Fitting a helical minibinder to a putative pre-16S rRNA nuclease

How do you cover greasy side chains on a protein surface without stranding the polar groups between them? That is the problem posed by this site on a putative pre-16S rRNA nuclease from Pseudomonadota, where two loop leucines and a tryptophan lie among serines, glutamines, a glutamate and exposed backbone.

The target sequence is: MSTLAMPDVPSHLHTFLAFDYGLKRTGVAVGSRLLRSAQPQGTIQAVGEARFAPIEARIREWQPDALVVGVPFHPDGASHENTERARKFARQLRGRYRLPVFEVDERYSTTEALQAGAKDADAAAACIILEQFLRNLP

The starting 65-residue minibinder is: DIDAQLEILDDAISALQRVFEAVEASGDDPELARDIFKILIRLAKIWRRLEEIRERQRRRRRRSQ

The two are predicted to dock like this:
Amino acid sequence: MSTLAMPDVPSHLHTFLAFDYGLKRTGVAVGSRLLRSAQPQGTIQAVGEARFAPIEARIREWQPDALVVGVPFHPDGASHENTERARKFARQLRGRYRLPVFEVDERYSTTEALQAGAKDADAAAACIILEQFLRNLP
Amino acid sequence: DIDAQLEILDDAISALQRVFEAVEASGDDPELARDIFKILIRLAKIWRRLEEIRERQRRRRRRSQ
Repeated sequence: MSTLAMPDVPSHLHTFLAFDYGLKRTGVAVGSRLLRSAQPQGTIQAVGEARFAPIEARIREWQPDALVVGVPFHPDGASHENTERARKFARQLRGRYRLPVFEVDERYSTTEALQAGAKDADAAAACIILEQFLRNLP
Repeated sequence: DIDAQLEILDDAISALQRVFEAVEASGDDPELARDIFKILIRLAKIWRRLEEIRERQRRRRRRSQ
């Protein structure tokens, strides 16, 4: 059984593209370990296989060294119905793009604290996930 | 001198990052903030390439000494 702990992230990985997975919408953010900052990059509105063409376009645009996927859990740590879907999504990214993929436990991000007036809440959530991921890197 | 080049680039990245933070905080032009951040990412990648060159030069100097 795999655990969702913060993995050792090789020091040569600097640019990251992060995803807040959802069935119909996937929030996107880009960030840099060197800059210690991230920026929201919109939302992919697609289901299933259709989401991968827009993802590939973002990978071409930003040329990330690695990818980050947020994985949801219930507050007590129990698997959410979307936990396995997010893990499958991470496996698909690894297989398609030959990039390292890091999974981040969404319970430790404050996505519910997003401003009510946020223009793109899914992209903002991806950005918060990535900012926390970058903050925990050495 | 590669050390001097890296220092100049560090200064440029730091200055542009301050501009990015001001534009993003204003909220007036999100597209401009996005464009500036893209430039910052590209500069960071250039910095890494120069650092790799510096590392190779330092290894060559150690071998010749």

Structures and outcomes alike come from a computational model, not an assay.

The binder's second helix makes most of the starting contacts. Its F37 and I41 lie against the target's strands and L35, while its R34 and K38 form salt bridges with target E61. From the first helix, Q17 reaches target L35. Every replacement below is in the binder.

1. If the starting design acquires Q17R, F37W and K38F, which way does predicted binding move? Upward. R17 keeps the glutamine's hold on target L35 and adds a hydrogen bond to target S37. W37 covers much the same patch as the phenylalanine, leaving target G31 but reaching W62. F38 gives up a salt bridge and rests against target E61 and W62. More aromatic surface around that tryptophan plausibly helps, though no replacement can take the credit alone. All three carry forward.

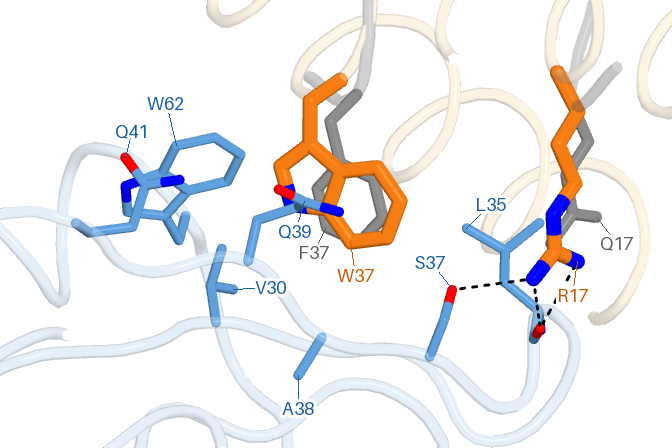
F37W and Q17R near target L35, S37, Q39 and W62, with old side chains gray, new ones orange and target residues blue. In every panel, a dashed line is a polar contact in that particular model; the text goes by what most predictions agree on, which may be fewer bonds.

2. Imagine the best design so far with R34F and I41T: how does its predicted affinity compare? It is far lower. R34 only grazes target Q41, but I41, midway along the second helix, sits against target G31, S32 and W62. The mutant cannot be placed reliably, so its contacts are unknown. Threonine may be too small and polar to fill the isoleucine's place.

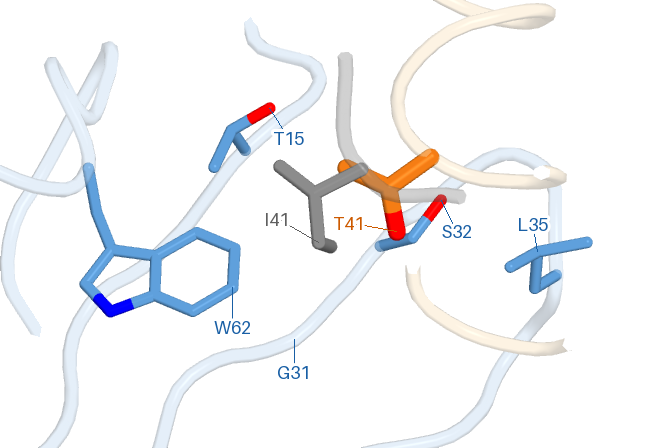
I41T near target G31, S32 and W62.

3. Should the W37Q, I41E mutant bind worse than the best design so far? Yes, far worse, by prediction. W37 spans the target from L35 across the strands to W62, with I41 alongside, and no dependable arrangement emerges without them. The likely cost is lost nonpolar surface, compounded by a charge where water has little access.

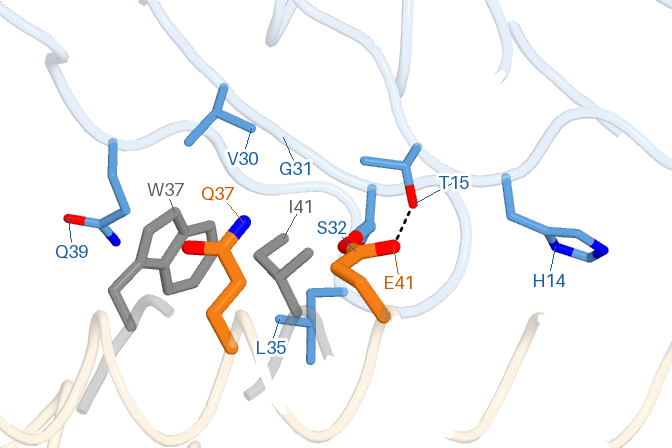
W37Q and I41E near target V30, G31, S32, L35 and Q39.

4. Are R17A, E24D and A44V expected to increase affinity? No, a decrease is expected. A17 loses the arginine's hydrogen bonds to target S37 and the L35 backbone. Position 24 stays marginal to target Q39, while V44 extends the alanine's contact with target L34 to T15 and L35. That extra packing, and new salt bridges to target D65, may not repay the loss at position 17.

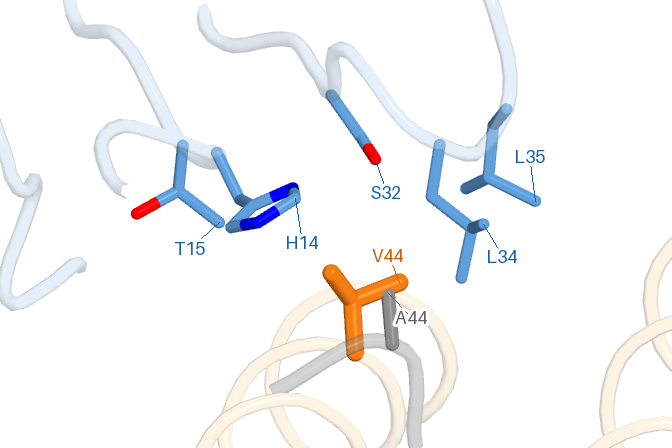
A44V near target T15, L34 and L35.

5. Is the F20H, R48V mutant affinity-enhancing, affinity-reducing or neutral? Enhancing, as modelled. On the first helix, H20 lies against target Q39 as the phenylalanine does. On the second, V48 stays against target H14 but lacks the arginine's hydrogen bond. These contacts do not explain the gain, though a polar ring may suit a glutamine neighbor. Both replacements are kept.

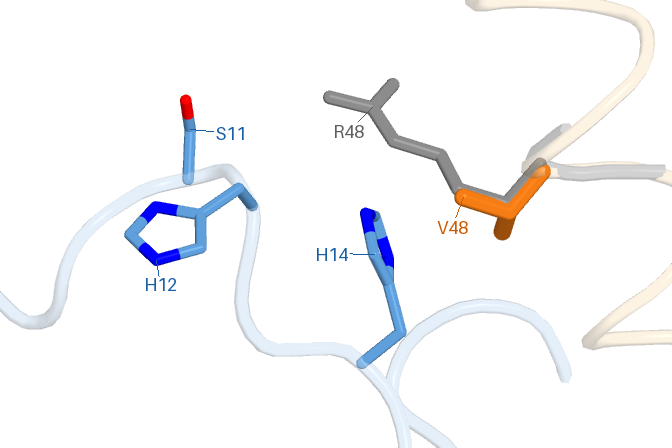
R48V near target S11, H12 and H14.

6. How do R17K, L40M and K45F alter the interaction? It is predicted to be greatly diminished. In the best design so far, R17 hydrogen-bonds to target L35 and S37, L40 skims target L35, and K45 hydrogen-bonds to target T15 and the Q63 backbone. The mutant has no trustworthy placement. One possible cause is that phenylalanine cannot donate the lysine's hydrogen bonds.

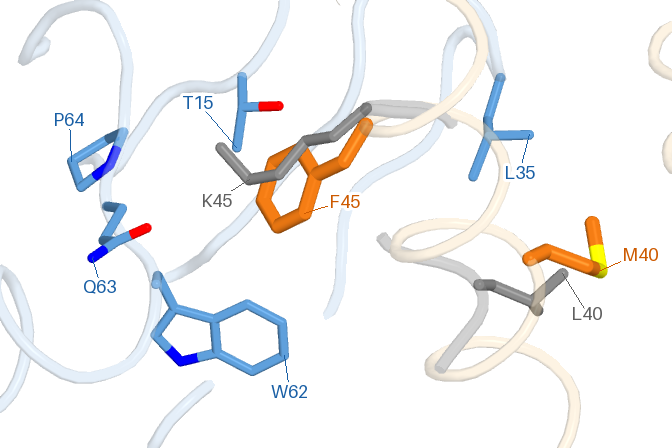
K45F and L40M near target T15, L35 and Q63.

7. Suppose the best design so far gains R17K and I41Y: where does binding go? Downward, in the prediction. K17 still touches target L35 but loses the arginine's hydrogen bonds. Y41 keeps target G31 and W62, adds T15 and V30, and bonds to the W62 backbone. Meanwhile, binder H20 and F38 lose touch with target Q39 and E61, respectively, so the larger ring may be accommodated at its neighbors' expense.

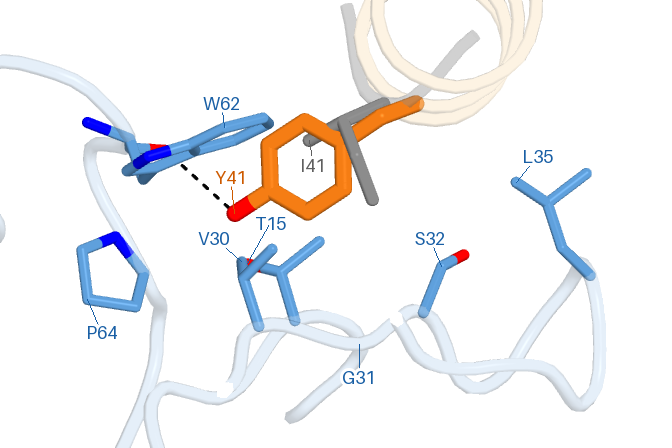
I41Y near target T15, V30, G31 and W62.

8. Picture a mutant differing only by E24L and W47Y: how does its affinity compare? It is predicted to be higher. L24, like the glutamate, hardly reaches target Q39, and Y47 takes over the tryptophan's contact with target L34. The contacts offer no clear reason for the improvement. Both replacements join the best design so far.

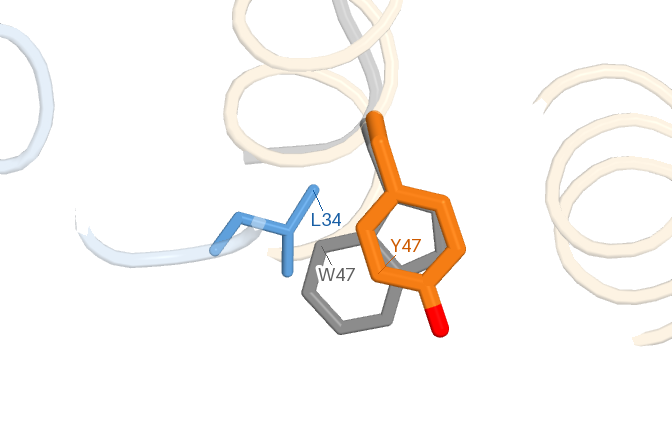
W47Y beside target L34.

9. Should A22E with R63G weaken binding? No, computed binding is about the same. Position 22 on the first helix and position 63 near the end of the second make no lasting target contact before or after, which probably explains the tolerance. Neither is kept.

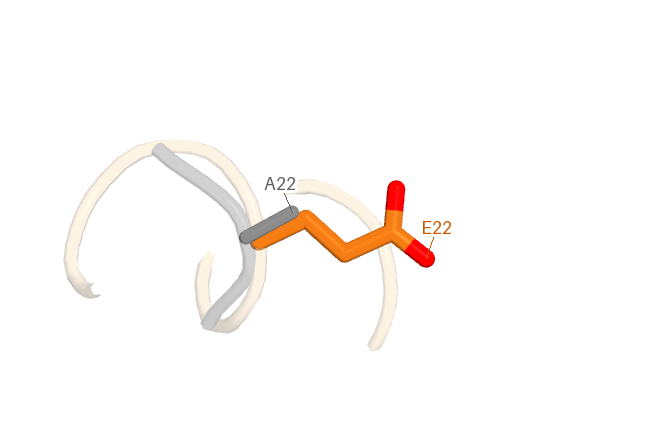
A22E, with no target residue close enough to draw.

10. Can we expect R34Q, L40F and Y47L to raise affinity? No, a large decrease is expected. Q34 keeps a hydrogen bond to target Q41 but loses the arginine's salt bridge with target E61. F40 meets target L35 more fully than leucine does, and L47 stays on target L34. Binder W37 also loses its bond to the target V30 backbone. The lost polar links seem an incomplete explanation for so large a drop.

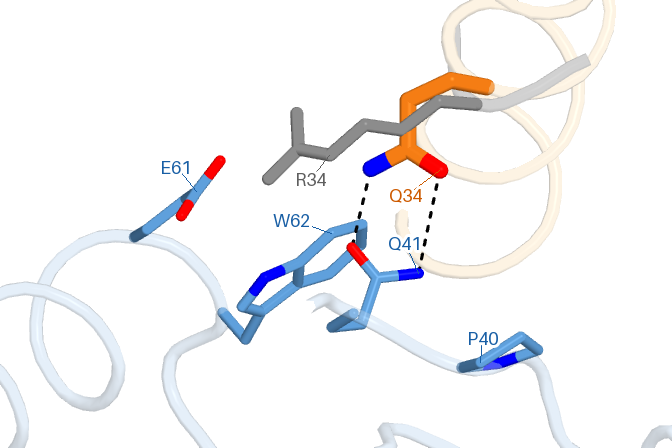
R34Q near target Q41, E61 and W62.

11. Does the R34H, S64E mutant count as enhancing, reducing or neutral? Neutral for predicted affinity. H34 retains the bond to target Q41, trades the E61 salt bridge for a hydrogen bond and leans on target W62. That ring contact may offset the trade and the loss of binder W37's bond to target V30. Position 64 stays off the interface, and neither replacement is adopted.

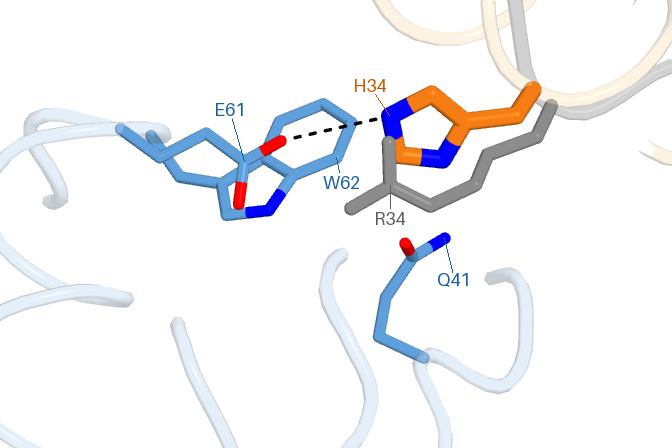
R34H near target Q41, E61 and W62.

12. What do A44H and K45L do to the interaction? They sharply weaken it in the model. A44 nestles against target L34 and L35, whereas H44 meets target H14. L45 still touches target Q63 but loses the lysine's bonds to target T15 and the W62 and Q63 backbone. The binder shifts, taking R17 off target L35 and H20 off target Q39. Crowding, lost polar anchoring or both could be responsible.

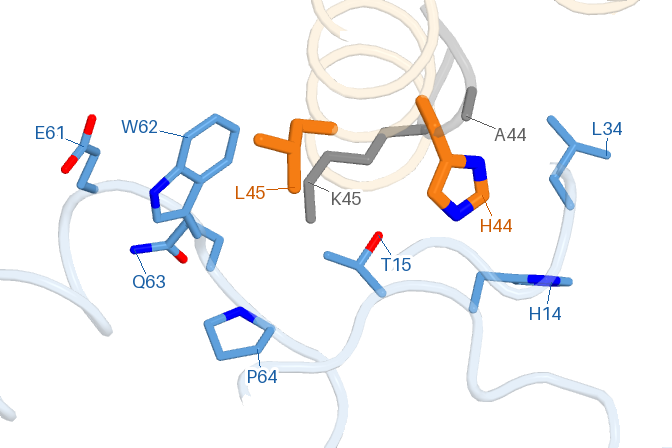
K45L and A44H near target H14, T15, L34 and Q63.

13. If R34H and R62S enter the best design so far, which way does predicted binding move? It stays roughly flat. H34 keeps target Q41 and gains target W62, while binder position 62 makes no stable contact either way. The link to target E61 and binder W37's bond to target V30 both disappear, suggesting that neither is indispensable. The mutant is not kept.

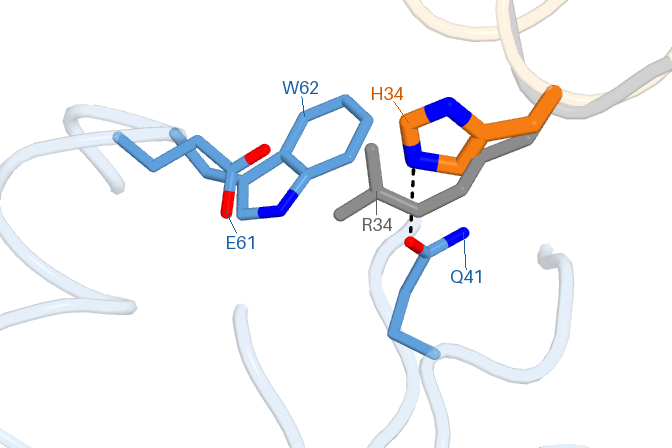
R34H beside target Q41, E61 and W62.

14. Imagine a version with R34H, R42E and R63G: how does its affinity compare? It is predicted to be comparable, and nothing carries forward. H34 bonds to target Q41 and E61 and touches W62, perhaps compensating for the missing salt bridge. Binder positions 42 and 63 remain unengaged. Binder W37 and K45 lose their bonds to target V30 and T15, respectively, at no evident net cost.

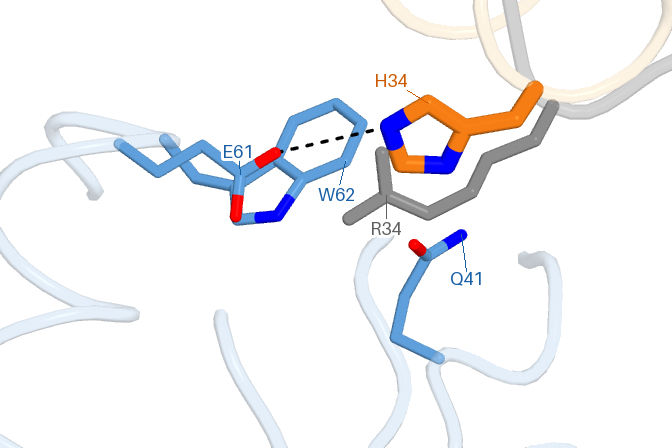
R34H with target Q41, E61 and W62.

15. Should the D10G, R34H, D35R mutant bind worse? No, about the same in the model. Binder positions 10 and 35 have no persistent target partner in either form. H34 again swaps the salt bridge for contact with target W62. Binder R42 gains a bond to the target E61 backbone as W37 loses its bond to target V30. These exchanges appear to balance, and the best design so far stands.

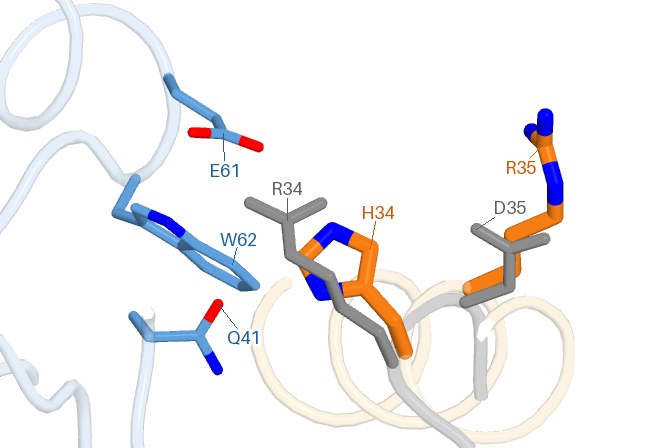
R34H and D35R near target Q41, E61 and W62.

16. Are I2V and S26A expected to increase affinity? No, little change is expected. Both trim first-helix side chains that hold no regular contact with the target before or after, so the interface presumably feels little. Neither is retained.

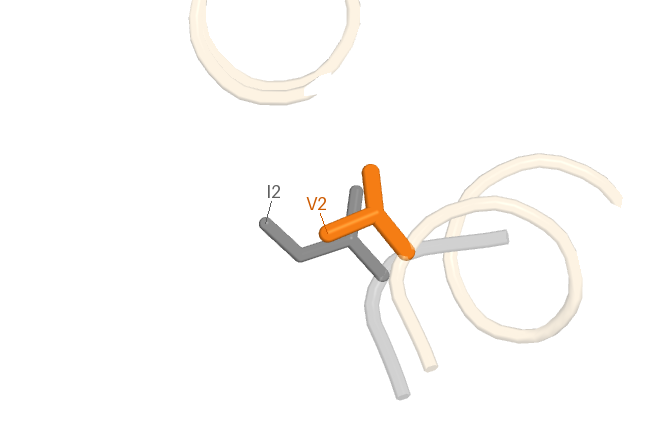
I2V, with no target residue near enough to show.

17. How should H20N with W37K be classed? As strongly reducing predicted affinity. N20 loses the histidine's contact with target Q39. K37 bonds to target S37 and the A38 backbone and still touches Q39, but abandons target V30, L35 and W62, and the binder shifts. New hydrogen bonds from a slender, charged chain apparently cannot replace a broad ring.

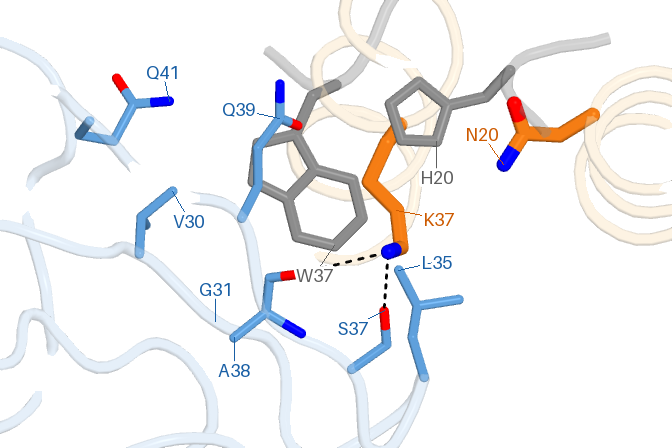
W37K and H20N near target V30, L35, S37, A38 and Q39.

18. How do R34W, F38I and L40N change the interaction? It is computed to be much weaker. They remove the arginine that bonds to target Q41 and E61, the ring against target E61 and W62, and the leucine bordering target L35. No reliable complex results, so any cause is tentative, but branched isoleucine may fit poorly where a flat ring lies.

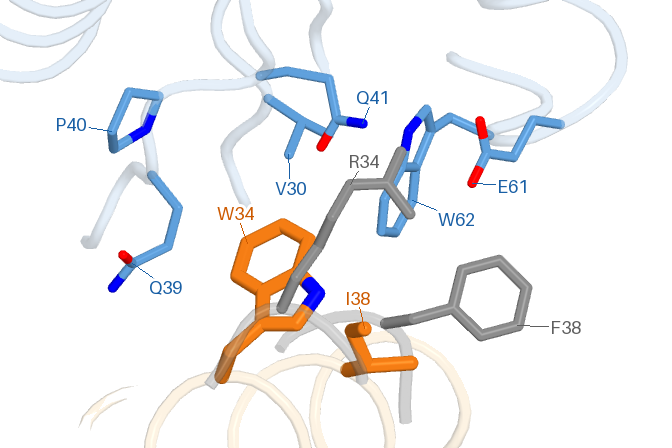
R34W and F38I near target Q41, E61 and W62.

19. Were the best design so far to acquire F38M and A44W, where would predicted binding go? Steeply downward. F38 rests on target E61 and W62, and A44 on target L34 and L35, but the mutant's placement is too uncertain to read. Tryptophan may overfill the alanine's space, while flexible methionine may cover less than a ring.

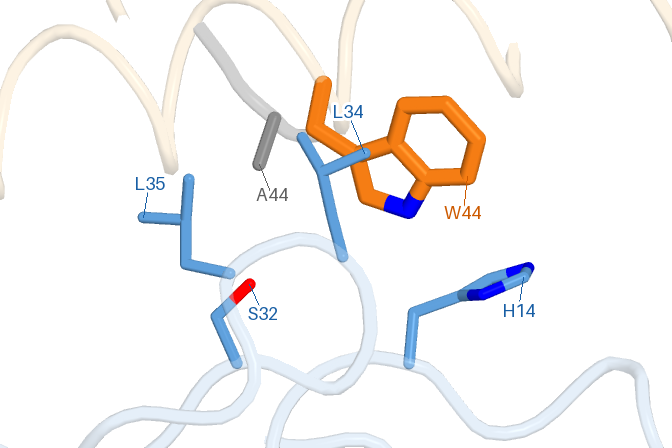
A44W near target H14, S32, L34 and L35.

The overall best is mutant 8, which carries Q17R, F20H, E24L, F37W, K38F, W47Y and R48V. It is predicted to bind far better than the start, with a confidently modelled interface.

Its sequence is: DIDAQLEILDDAISALRRVHEAVLASGDDPELARDIWFILIRLAKIYVRLEEIRERQRRRRRRSQ

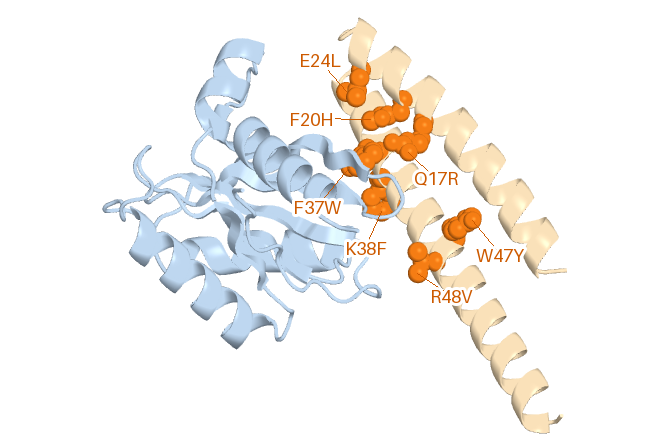
The final complex, with the target pale blue, the binder pale orange and side chains that differ from the start as orange spheres.

So what does this target want? The predictions favor a nonpolar center on the binder's second helix: tryptophan at 37 across the target's strands, phenylalanine at 38 against target W62, a medium-sized isoleucine at 41, and a small alanine at 44 beside target L34 and L35. They also favor long hydrogen-bond donors on either side, with R17 reaching the backbone of target L35 and K45 that of target W62 and Q63.

At the rim, the favored binder has H20 on target Q39, Y47 on target L34 and V48 on target H14, plus a peripheral L24. Arginine or histidine serves at 34, near target Q41 and E61.

The predictions disfavor mutants with polar or charged chains in place of binder W37 or I41, more bulk at 41 or 44, or replacements of R17, F38, L40 or K45. Every mutant combines replacements, so these preferences are inferred from groups, but together they favor a snug nonpolar center with hydrogen bonds to the target's backbone at its edges.